Target: Sm domain-containing protein

Target sequence: MVSSLVTEPLDLIRLSLDEQVFVKCRGNRELKGTLYAYDPHMNMVLGNVEETYYEEESKSNTQNSEKKLKKRRIEMLFLRGDLIILVKPAVKLGKST

Starting nanobody, numbered sequentially along the chain shown: QVQLVESGGGLVQAGGSLRLSCAVSGRTSGIAKMGWFRQAPGKEREFVAGIIYSLGFRYVADSAKGRFTISRDNAKNSVYLQMDSLKPEDTALYYCAAEEDGDITNLPDPDDYSYWGQGTQVTVSS

Backbone model:
Amino acid sequence: MVSSLVTEPLDLIRLSLDEQVFVKCRGNRELKGTLYAYDPHMNMVLGNVEETYYEEESKSNTQNSEKKLKKRRIEMLFLRGDLIILVKPAVKLGKST
Amino acid sequence: QVQLVESGGGLVQAGGSLRLSCAVSGRTSGIAKMGWFRQAPGKEREFVAGIIYSLGFRYVADSAKGRFTISRDNAKNSVYLQMDSLKPEDTALYYCAAEEDGDITNLPDPDDYSYWGQGTQVTVSS
Repeated sequence: MVSSLVTEPLDLIRLSLDEQVFVKCRGNRELKGTLYAYDPHMNMVLGNVEETYYEEESKSNTQNSEKKLKKRRIEMLFLRGDLIILVKPAVKLGKST
Repeated sequence: QVQLVESGGGLVQAGGSLRLSCAVSGRTSGIAKMGWFRQAPGKEREFVAGIIYSLGFRYVADSAKGRFTISRDNAKNSVYLQMDSLKPEDTALYYCAAEEDGDITNLPDPDDYSYWGQGTQVTVSS
């Protein structure tokens, strides 16, 4: 039933417009934000973004057990599709009875 | 490389309108994003509006939402800022900025734009 509405990978992204998505990017970068725009190349505009980035520098020897996370808020972010490893769309395909 | 020239600034009474233009010349084929920023005396440079060419996406800052509109004329390599219902607090030096196709751009952040015009003054009297 829902699968007939999703015939291409971009269908899941289309259903996530104006919804919160999670995007994992290359370079240990993760984004959570509202999907405002996308195109066939998976270029995206995300709003009200929380960016999480893991530092890989020498300081890891002092805080390895806690993971050196950096977070920042970004009001409006353009993201090139070539950086995307995965997208968790907003659409929950759960079902009721 | 890329050169930006703003025009259309001037003195206008509160409630009036102005249309700013940004002409882009040089190696324009690599430009993917444009923004308008402004700076009032004693304040930091502030994002006003932006456009992403490939997506046709337009974004206007909250302070200007409903009053300002950004548009593009591809044939003339120009971007415009239509400013309506102007207020004295809109008084500032207005800059256009451009950026090439990059991986990630924080659209309101002036540090994410490599090319800048020299600015055009907008003065709104009460």

None of the structures or binding outcomes below is measured; each is a computer prediction, with binding judged from the modelled interface.

## Candidate 1: F57E, D101E, T105Y

This candidate combines one change in CDR2, F57E, with two in CDR3, D101E and T105Y. Predicted binding is sharply reduced, and the starting nanobody remains the working design. There, F57 lies against Y36, A37, V45 and M76 of the target, D101 makes only slight contact with target R80, and T105 pairs with target F78 through a backbone-backbone H-bond while its side chain rests on the same residue. The model finds no dependable position for the changed nanobody, so its new contacts cannot be read. A likely contributor is the negative charge that F57E brings to a mostly nonpolar patch, but the three changes are not separated.

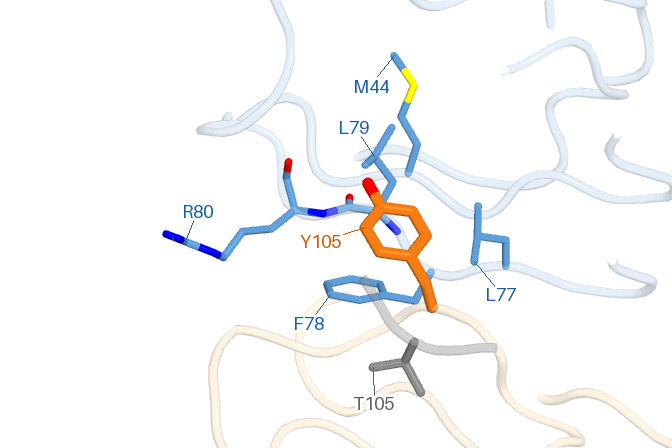
T105Y laid onto the earlier design's pose, with the old side chain in gray, the new one in orange and target residues M44, L77, F78, L79 and R80 in blue. Here and below, any dashes link polar atoms that lie close in one sampled model; only those that persist from model to model count as bonds in the text.

## Candidate 2: T105S, N106H

Two neighbouring CDR3 residues change here, T105S and N106H. Predicted binding falls sharply, and neither change is kept. In the working design, T105 contacts target F78 through both backbone and side chain, and N106 sits against target I74. The candidate's own placement is too uncertain to show what replaces these contacts. Serine is only slightly smaller than threonine, while histidine is bulkier than asparagine, so crowding at 106 is one possible reason. The pair is tested only together, and the old contacts do not settle the matter.

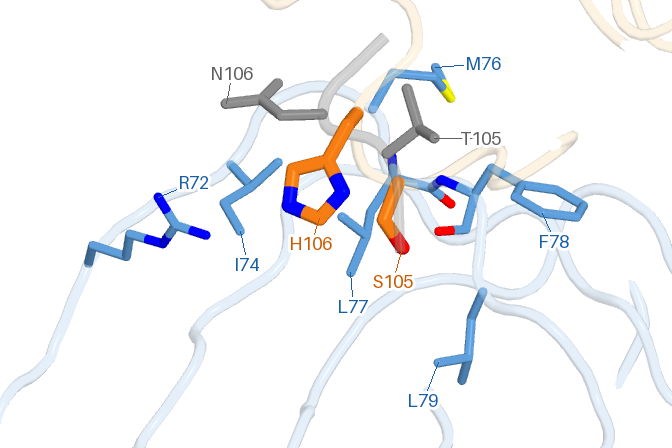
T105S and N106H laid onto the earlier design's pose, beside target residues R72, I74, M76, L77, F78 and L79.

## Candidate 3: A32V

The single change is A32V, in CDR1. Predicted binding is reduced, and A32 stays in the working design. Neither alanine nor valine has a steady contact with the target, so the effect must be indirect. What disappears is contact made by other binder residues: K33, next door, and L107 in CDR3 both lose their packing against target F78. The added bulk of valine may nudge the loops away from that phenylalanine. A residue that never meets the target can still matter to those that do.

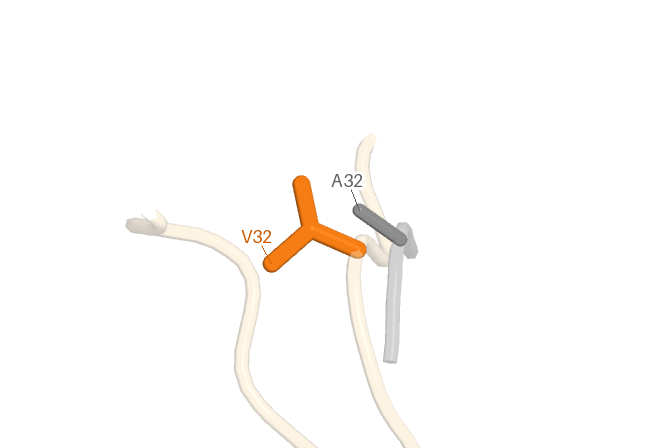
A32V in CDR1, where no target residue is close enough to be drawn.

## Candidate 4: I104L, N106Y

This candidate carries I104L and N106Y, both in CDR3. Predicted binding is reduced, so the working design is unchanged. I104 of the binder originally touches R29, L77, L79 and L83 of the target; L104 keeps only L77. Y106, by contrast, reaches further than N106 did: it still covers target I74, adds contacts with R72 and L77, and forms H-bonds to E51 and R72. L55 of the binder also gains target M44. The new tyrosine contacts apparently do not make up for what is lost around 104, though the two changes are not tested apart.

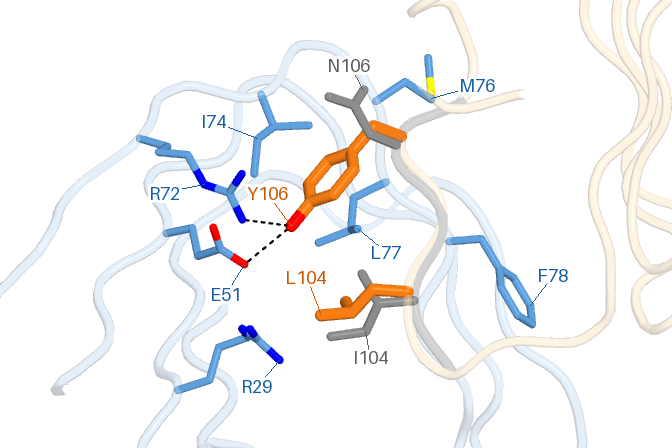
I104L and N106Y beside target residues R29, E51, R72, I74, M76, L77 and F78.

## Candidate 5: S54I, I104E

S54I in CDR2 is paired with I104E in CDR3. Predicted binding drops sharply, and both original residues stay. S54 has only marginal contact with target D39 and N43, whereas I104 is well covered by target R29, L77, L79 and L83. No reliable pose emerges for the candidate. The surroundings of 104 are mixed: three leucines that should favor a nonpolar side chain, and an arginine that could attract a negative one. The old contacts therefore do not show whether S54I, I104E or the combination is responsible.

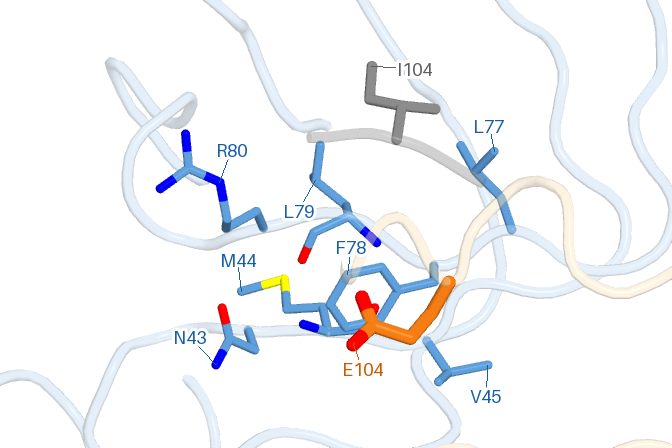
I104E laid onto the earlier design's pose, beside target residues N43, M44, V45, L77, F78, L79 and R80.

## Candidate 6: K33I

K33I alone is tried in CDR1. Predicted binding is sharply reduced, and the lysine is retained. In the working design, K33 lies against target F78, presumably through the nonpolar part of its long side chain. Isoleucine is nonpolar throughout and might be expected to suit a phenylalanine at least as well, yet the model cannot place this candidate with any certainty. The listed contacts do not explain the result.

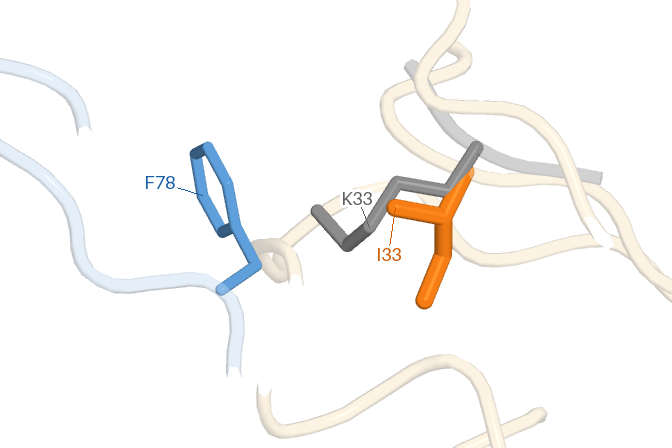
K33I laid onto the earlier design's pose, beside target residue F78.

## Candidate 7: L55D, F57R, I104L

Three changes arrive together: L55D and F57R in CDR2, and I104L in CDR3. Predicted binding is sharply reduced, and none is carried forward. L55 of the binder touches Y38, D39, N43 and F78 of the target; F57 covers Y36, A37, V45 and M76; I104 meets R29, L77, L79 and L83. With no trustworthy pose, the fate of these contacts is unknown. One plausible problem is that L55D sets a negative charge near the target's own D39, where like charges repel. The share of each change remains open.

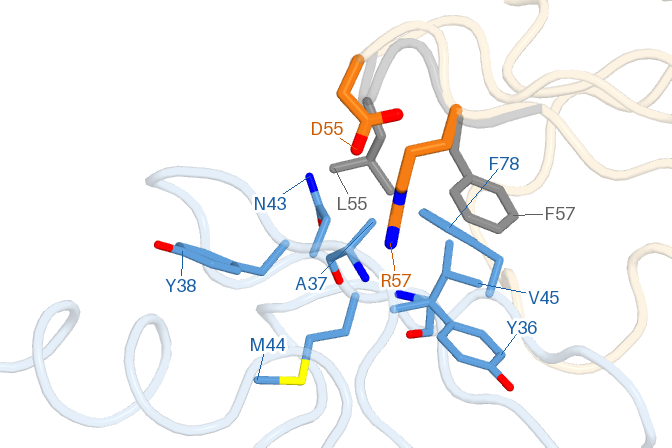
L55D and F57R laid onto the earlier design's pose, beside target residues Y36, A37, Y38, N43, M44, V45 and F78.

## Candidate 8: L55Y

Here L55Y stands alone in CDR2. Predicted binding is again sharply reduced, and L55 remains. The leucine sits among target Y38, D39, N43 and F78, a setting with two aromatic rings and two polar side chains. Tyrosine might seem a natural partner for it, but the modelled candidate does not settle into a clear position. Since this is a lone change, the loss belongs to it; the larger tyrosine may simply not fit the space that leucine fills.

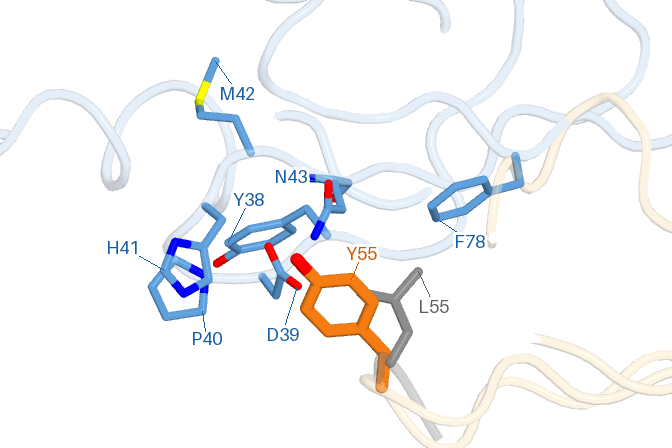
L55Y laid onto the earlier design's pose, beside target residues Y38, D39, P40, H41, M42, N43 and F78.

## Candidate 9: K33W

CDR1 position 33 is tested again, now as K33W. Predicted binding is sharply reduced, so the working design keeps its lysine. The original contact is with target F78, and tryptophan offers a broad aromatic surface that could in principle stack on it. No firm pose supports that idea. As with K33I, the old contact alone does not explain the loss: neither a compact nonpolar side chain nor a large aromatic one replaces lysine successfully in this sequence.

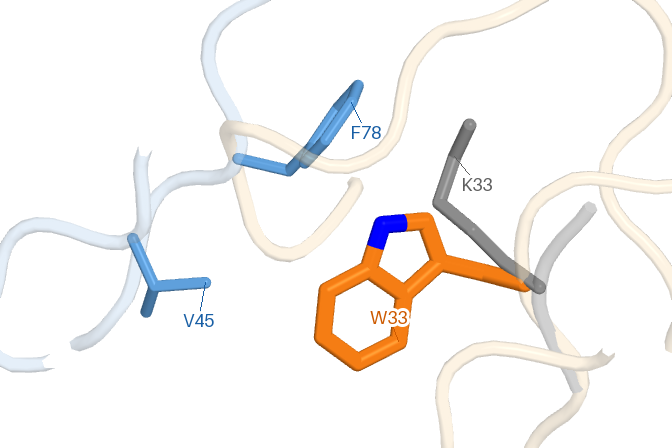
K33W laid onto the earlier design's pose, beside target residues V45 and F78.

## Candidate 10: I52V

A single CDR2 change, I52V, makes this candidate. Predicted binding is improved, and I52V enters the working design. I52 rests on target F78, and V52 does the same, so the direct contact survives. The differences appear nearby: L55 of the binder now also reaches target M44, and L107 gains target V45. Valine is slightly smaller than isoleucine, which may let these neighbours sit closer to the target.

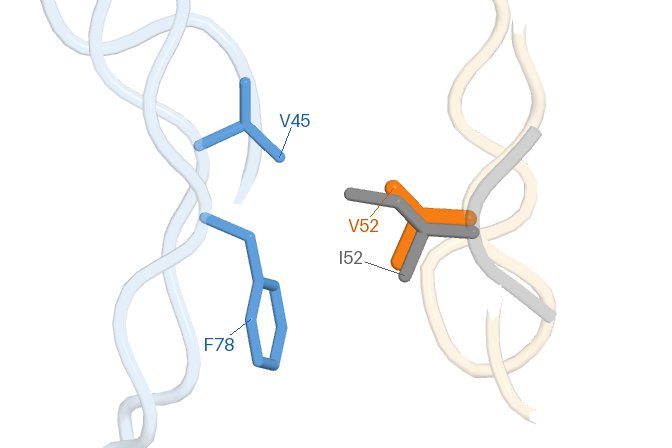
I52V beside target residues V45 and F78.

## Candidate 11: Y59H, D101Q, G102Q

This candidate joins Y59H in CDR2 to D101Q and G102Q in CDR3. Predicted binding is sharply reduced, leaving I52V as the only change carried so far. In the working design, Y59 H-bonds to target E75 and packs against E75 and M76. D101 forms a salt bridge with target R80, and G102 just grazes F78 and R80. The candidate's pose is too unsure to compare. Glutamine is neutral and cannot keep the salt bridge to R80, a probable part of the loss, but Y59H and G102Q could contribute too.

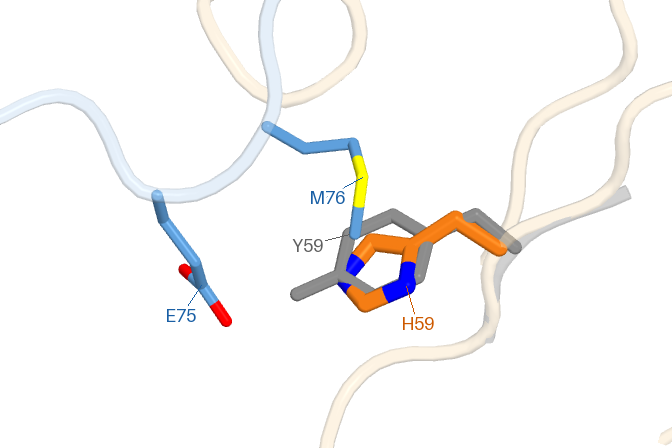
Y59H laid onto the earlier design's pose, beside target residues E75 and M76.

## Candidate 12: Y59V, I104M

Y59V in CDR2 and I104M in CDR3 are combined. Predicted binding is sharply reduced, and both are dropped. Y59 provides the H-bond to target E75 and contact with M76, while I104 now packs against target L77, L79 and L83. The model gives no secure view of the replacements. Valine has no polar group in its side chain and so cannot replace the tyrosine's H-bond to E75, which may be part of the cause. Methionine stays nonpolar at 104, but its effect is not isolated.

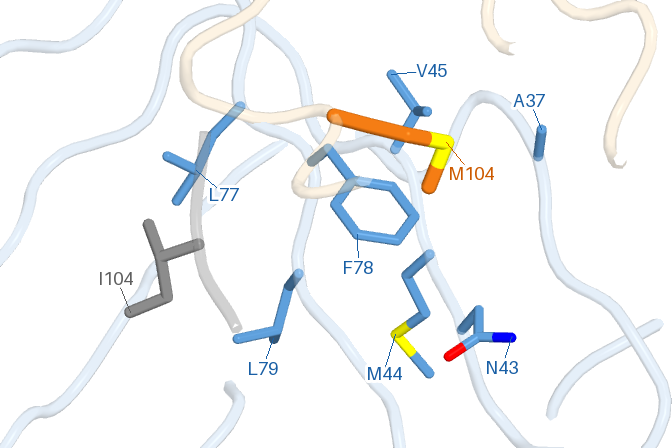
I104M laid onto the earlier design's pose, beside target residues A37, N43, M44, V45, L77, F78 and L79.

## Candidate 13: L55M, F57L

Both changes, L55M and F57L, fall in CDR2. Predicted binding is sharply reduced, and the working design stands. L55 lies among A37, Y38, D39, N43, M44 and F78 of the target, and F57 against Y36, A37, V45 and M76. Each replacement is nonpolar, so polarity is not the issue. Leucine does lack the flat aromatic ring of F57, which may weaken its cover of the target patch. With the pose unresolved and the changes paired, that remains a guess.

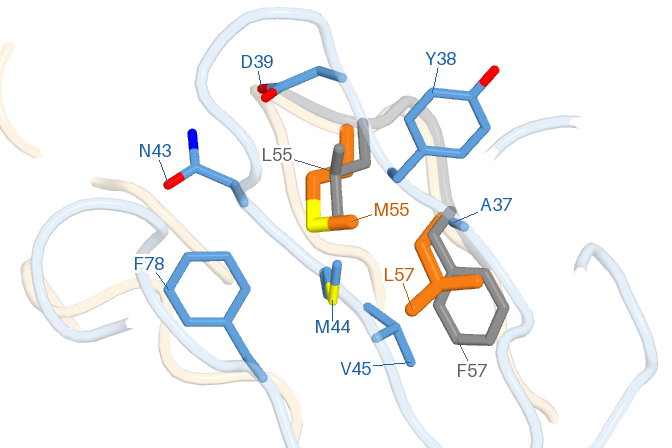
L55M and F57L laid onto the earlier design's pose, beside target residues A37, Y38, D39, N43, M44, V45 and F78.

## Candidate 14: Y59F, I104V, P108I

Y59F in CDR2 comes with I104V and P108I in CDR3. Predicted binding is sharply reduced, and none of the three is adopted. Y59 bonds to target E75, I104 packs on target L77, L79 and L83, and P108 covers target M76. Phenylalanine keeps the ring of Y59 but not its hydroxyl, so the H-bond to E75 cannot be kept. That fits the result without proving the cause, since the candidate has no settled pose and three changes act at once.

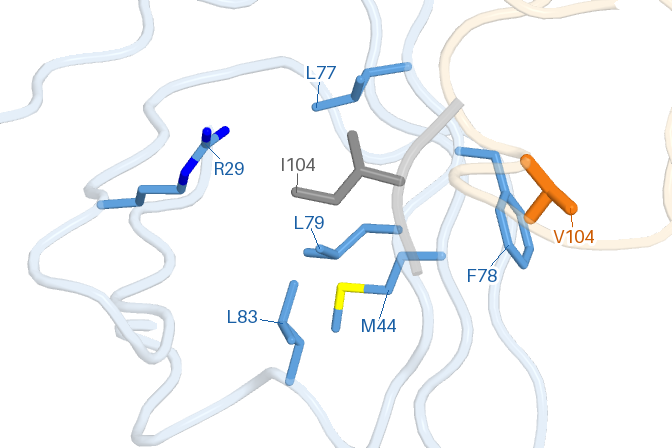
I104V laid onto the earlier design's pose, beside target residues R29, M44, L77, F78, L79 and L83.

## Candidate 15: G30S, K33I, D103L

G30S and K33I in CDR1 are combined with D103L in CDR3. Predicted binding is improved, and all three join I52V in the working design. Position 30 has no steady target contact before or after. I33 keeps the contact with target F78 that K33 made. L103 keeps the backbone-backbone H-bond with target R80 and packs on R80 and L83, though the salt bridge from D103 to R80 is gone. L107 also loses target V45 and F78. One likely benefit is that D103 no longer sets a negative charge near target D82. K33I alone fared badly in the starting sequence, so its value here may depend on its companions or on V52.

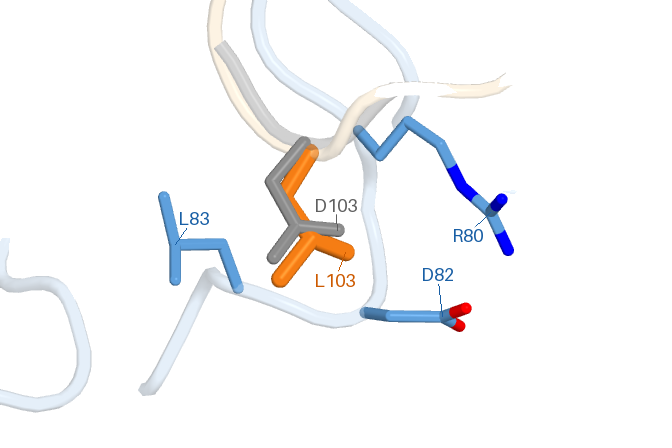
D103L beside target residues R80, D82 and L83.

## Candidate 16: L55F

L55F is the only change, in CDR2. Predicted binding is sharply reduced, and leucine is kept. This time the pose is clear, and F55 touches the same target residues as L55: A37, Y38, D39, N43, M44, V45 and F78. The contacts therefore do not explain the loss. Phenylalanine is larger and more rigid than leucine, so a poorer fit is possible, but the list of neighbours alone does not reveal one.

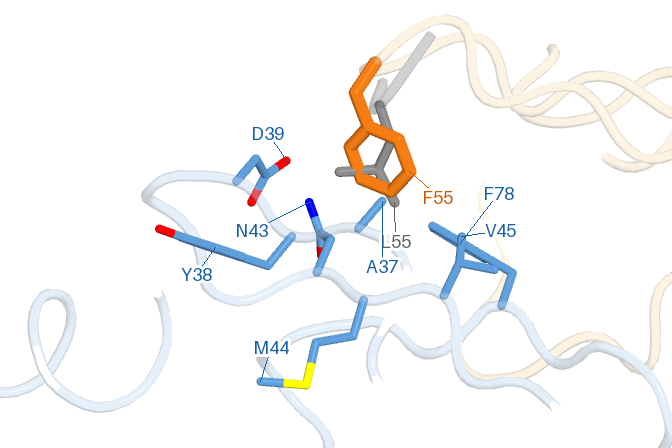
L55F beside target residues A37, Y38, D39, N43, M44, V45 and F78.

## Candidate 17: L103F, L107G, P108I

Three CDR3 changes are made: L103F, L107G and P108I. Predicted binding is reduced, and the working design does not move. F103 preserves both the backbone H-bond with target R80 and the packing on R80 and L83. G107 keeps its backbone H-bond with target M76 but, having no side chain, loses the packing there. I108 shifts from target M76 to E75. Elsewhere, I33 loses target F78, and Y59 loses its H-bond and packing with E75. The missing side chain at 107 is a reasonable suspect, though not an isolated one.

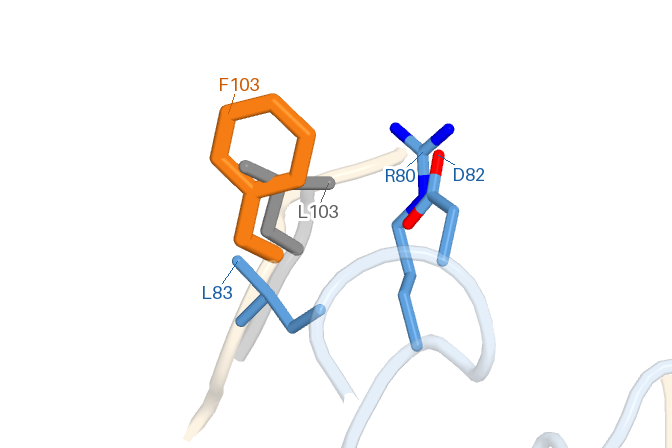
L103F beside target residues R80, D82 and L83.

## Candidate 18: Y59N, I104V

Y59N in CDR2 is paired with I104V in CDR3. Predicted binding is sharply reduced, and both changes are discarded. N59 has only slight contact with target M76 and loses the H-bond and packing that Y59 makes with E75. V104 holds on to target L77 but gives up R29, L79 and L83. L107 regains target F78, which does not compensate. Both new side chains are smaller than the old ones, which probably accounts for the thinner contact.

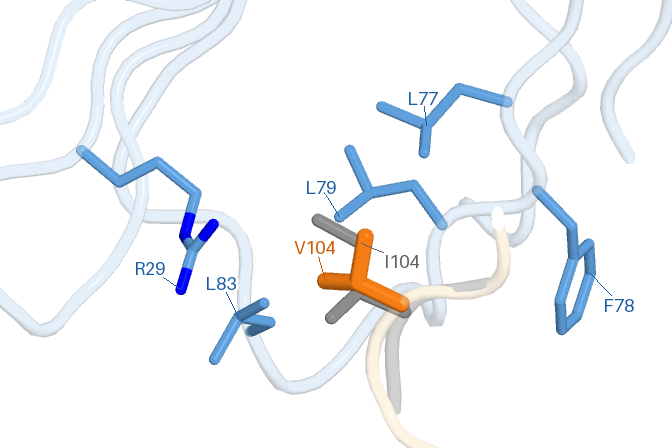
I104V beside target residues R29, L77, F78, L79 and L83.

## Candidate 19: L103A, I104E

The adjacent CDR3 changes are L103A and I104E. Predicted binding is improved, and both are carried forward. A103 gives up most of the contact L103 had, including the backbone H-bond with target R80, and only skims F78 and R80. E104 still packs on target L77 and L79, loses L83, and gains a salt bridge with R29, despite a like charge nearby at target E51. N106 now makes a side-chain H-bond to the backbone of target M76. The attraction between E104 and R29 is a plausible source of the gain. I104E failed earlier alongside S54I, in a different background, so it is not favorable everywhere.

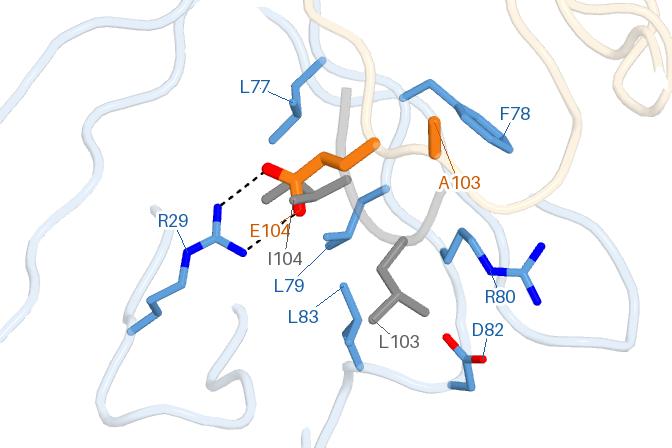
L103A and I104E beside target residues R29, L77, F78, L79, R80, D82 and L83.

## Final design

The last candidate is the best of the series, with predicted binding far improved over the start. It carries G30S, K33I, I52V, D103A and I104E.

Final sequence: QVQLVESGGGLVQAGGSLRLSCAVSGRTSSIAIMGWFRQAPGKEREFVAGIVYSLGFRYVADSAKGRFTISRDNAKNSVYLQMDSLKPEDTALYYCAAEEDGAETNLPDPDDYSYWGQGTQVTVSS

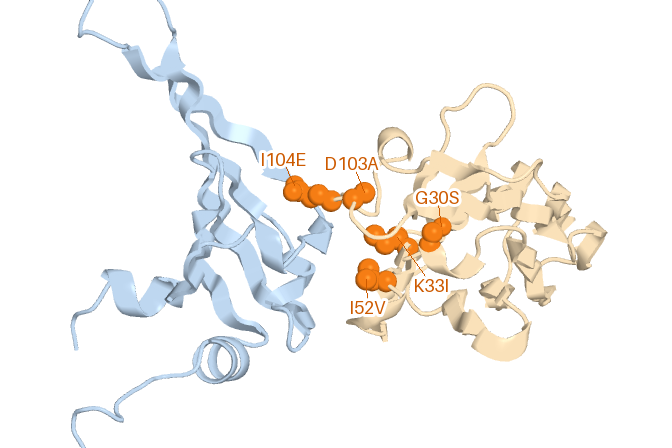
The whole final complex, with the target in pale blue, the binder in pale orange and the side chains that differ from the start as orange spheres.

## What this target wants from a binder

The predictions favor a nanobody that gathers nonpolar side chains around target F78 and M76 and places charges only where the target offers an opposite one.

In CDR2, position 55 wants leucine: tyrosine and phenylalanine each fail alone, and aspartate and methionine fail in combinations. Position 57 appears to want phenylalanine, and 59 tyrosine, whose H-bond to target E75 recurs in the working designs. Every replacement tried at 57 or 59 loses, but always with other changes present. Valine at 52 is the clearest gain, since it is tested alone.

In CDR1, isoleucine at 33 can sit on F78, but only the later background supports it. Bulk at 32 is best avoided.

In CDR3, an acidic residue at 101 suits target R80. At 104, glutamate can pair with R29 while still touching L77 and L79, though its success depends on context; leucine, methionine and valine all lose in combinations. Position 103 tolerates leucine or alanine, and moving away from aspartate there accompanies a gain. The predictions also favor keeping T105, N106, L107 and P108, with the caution that none of them is tested alone.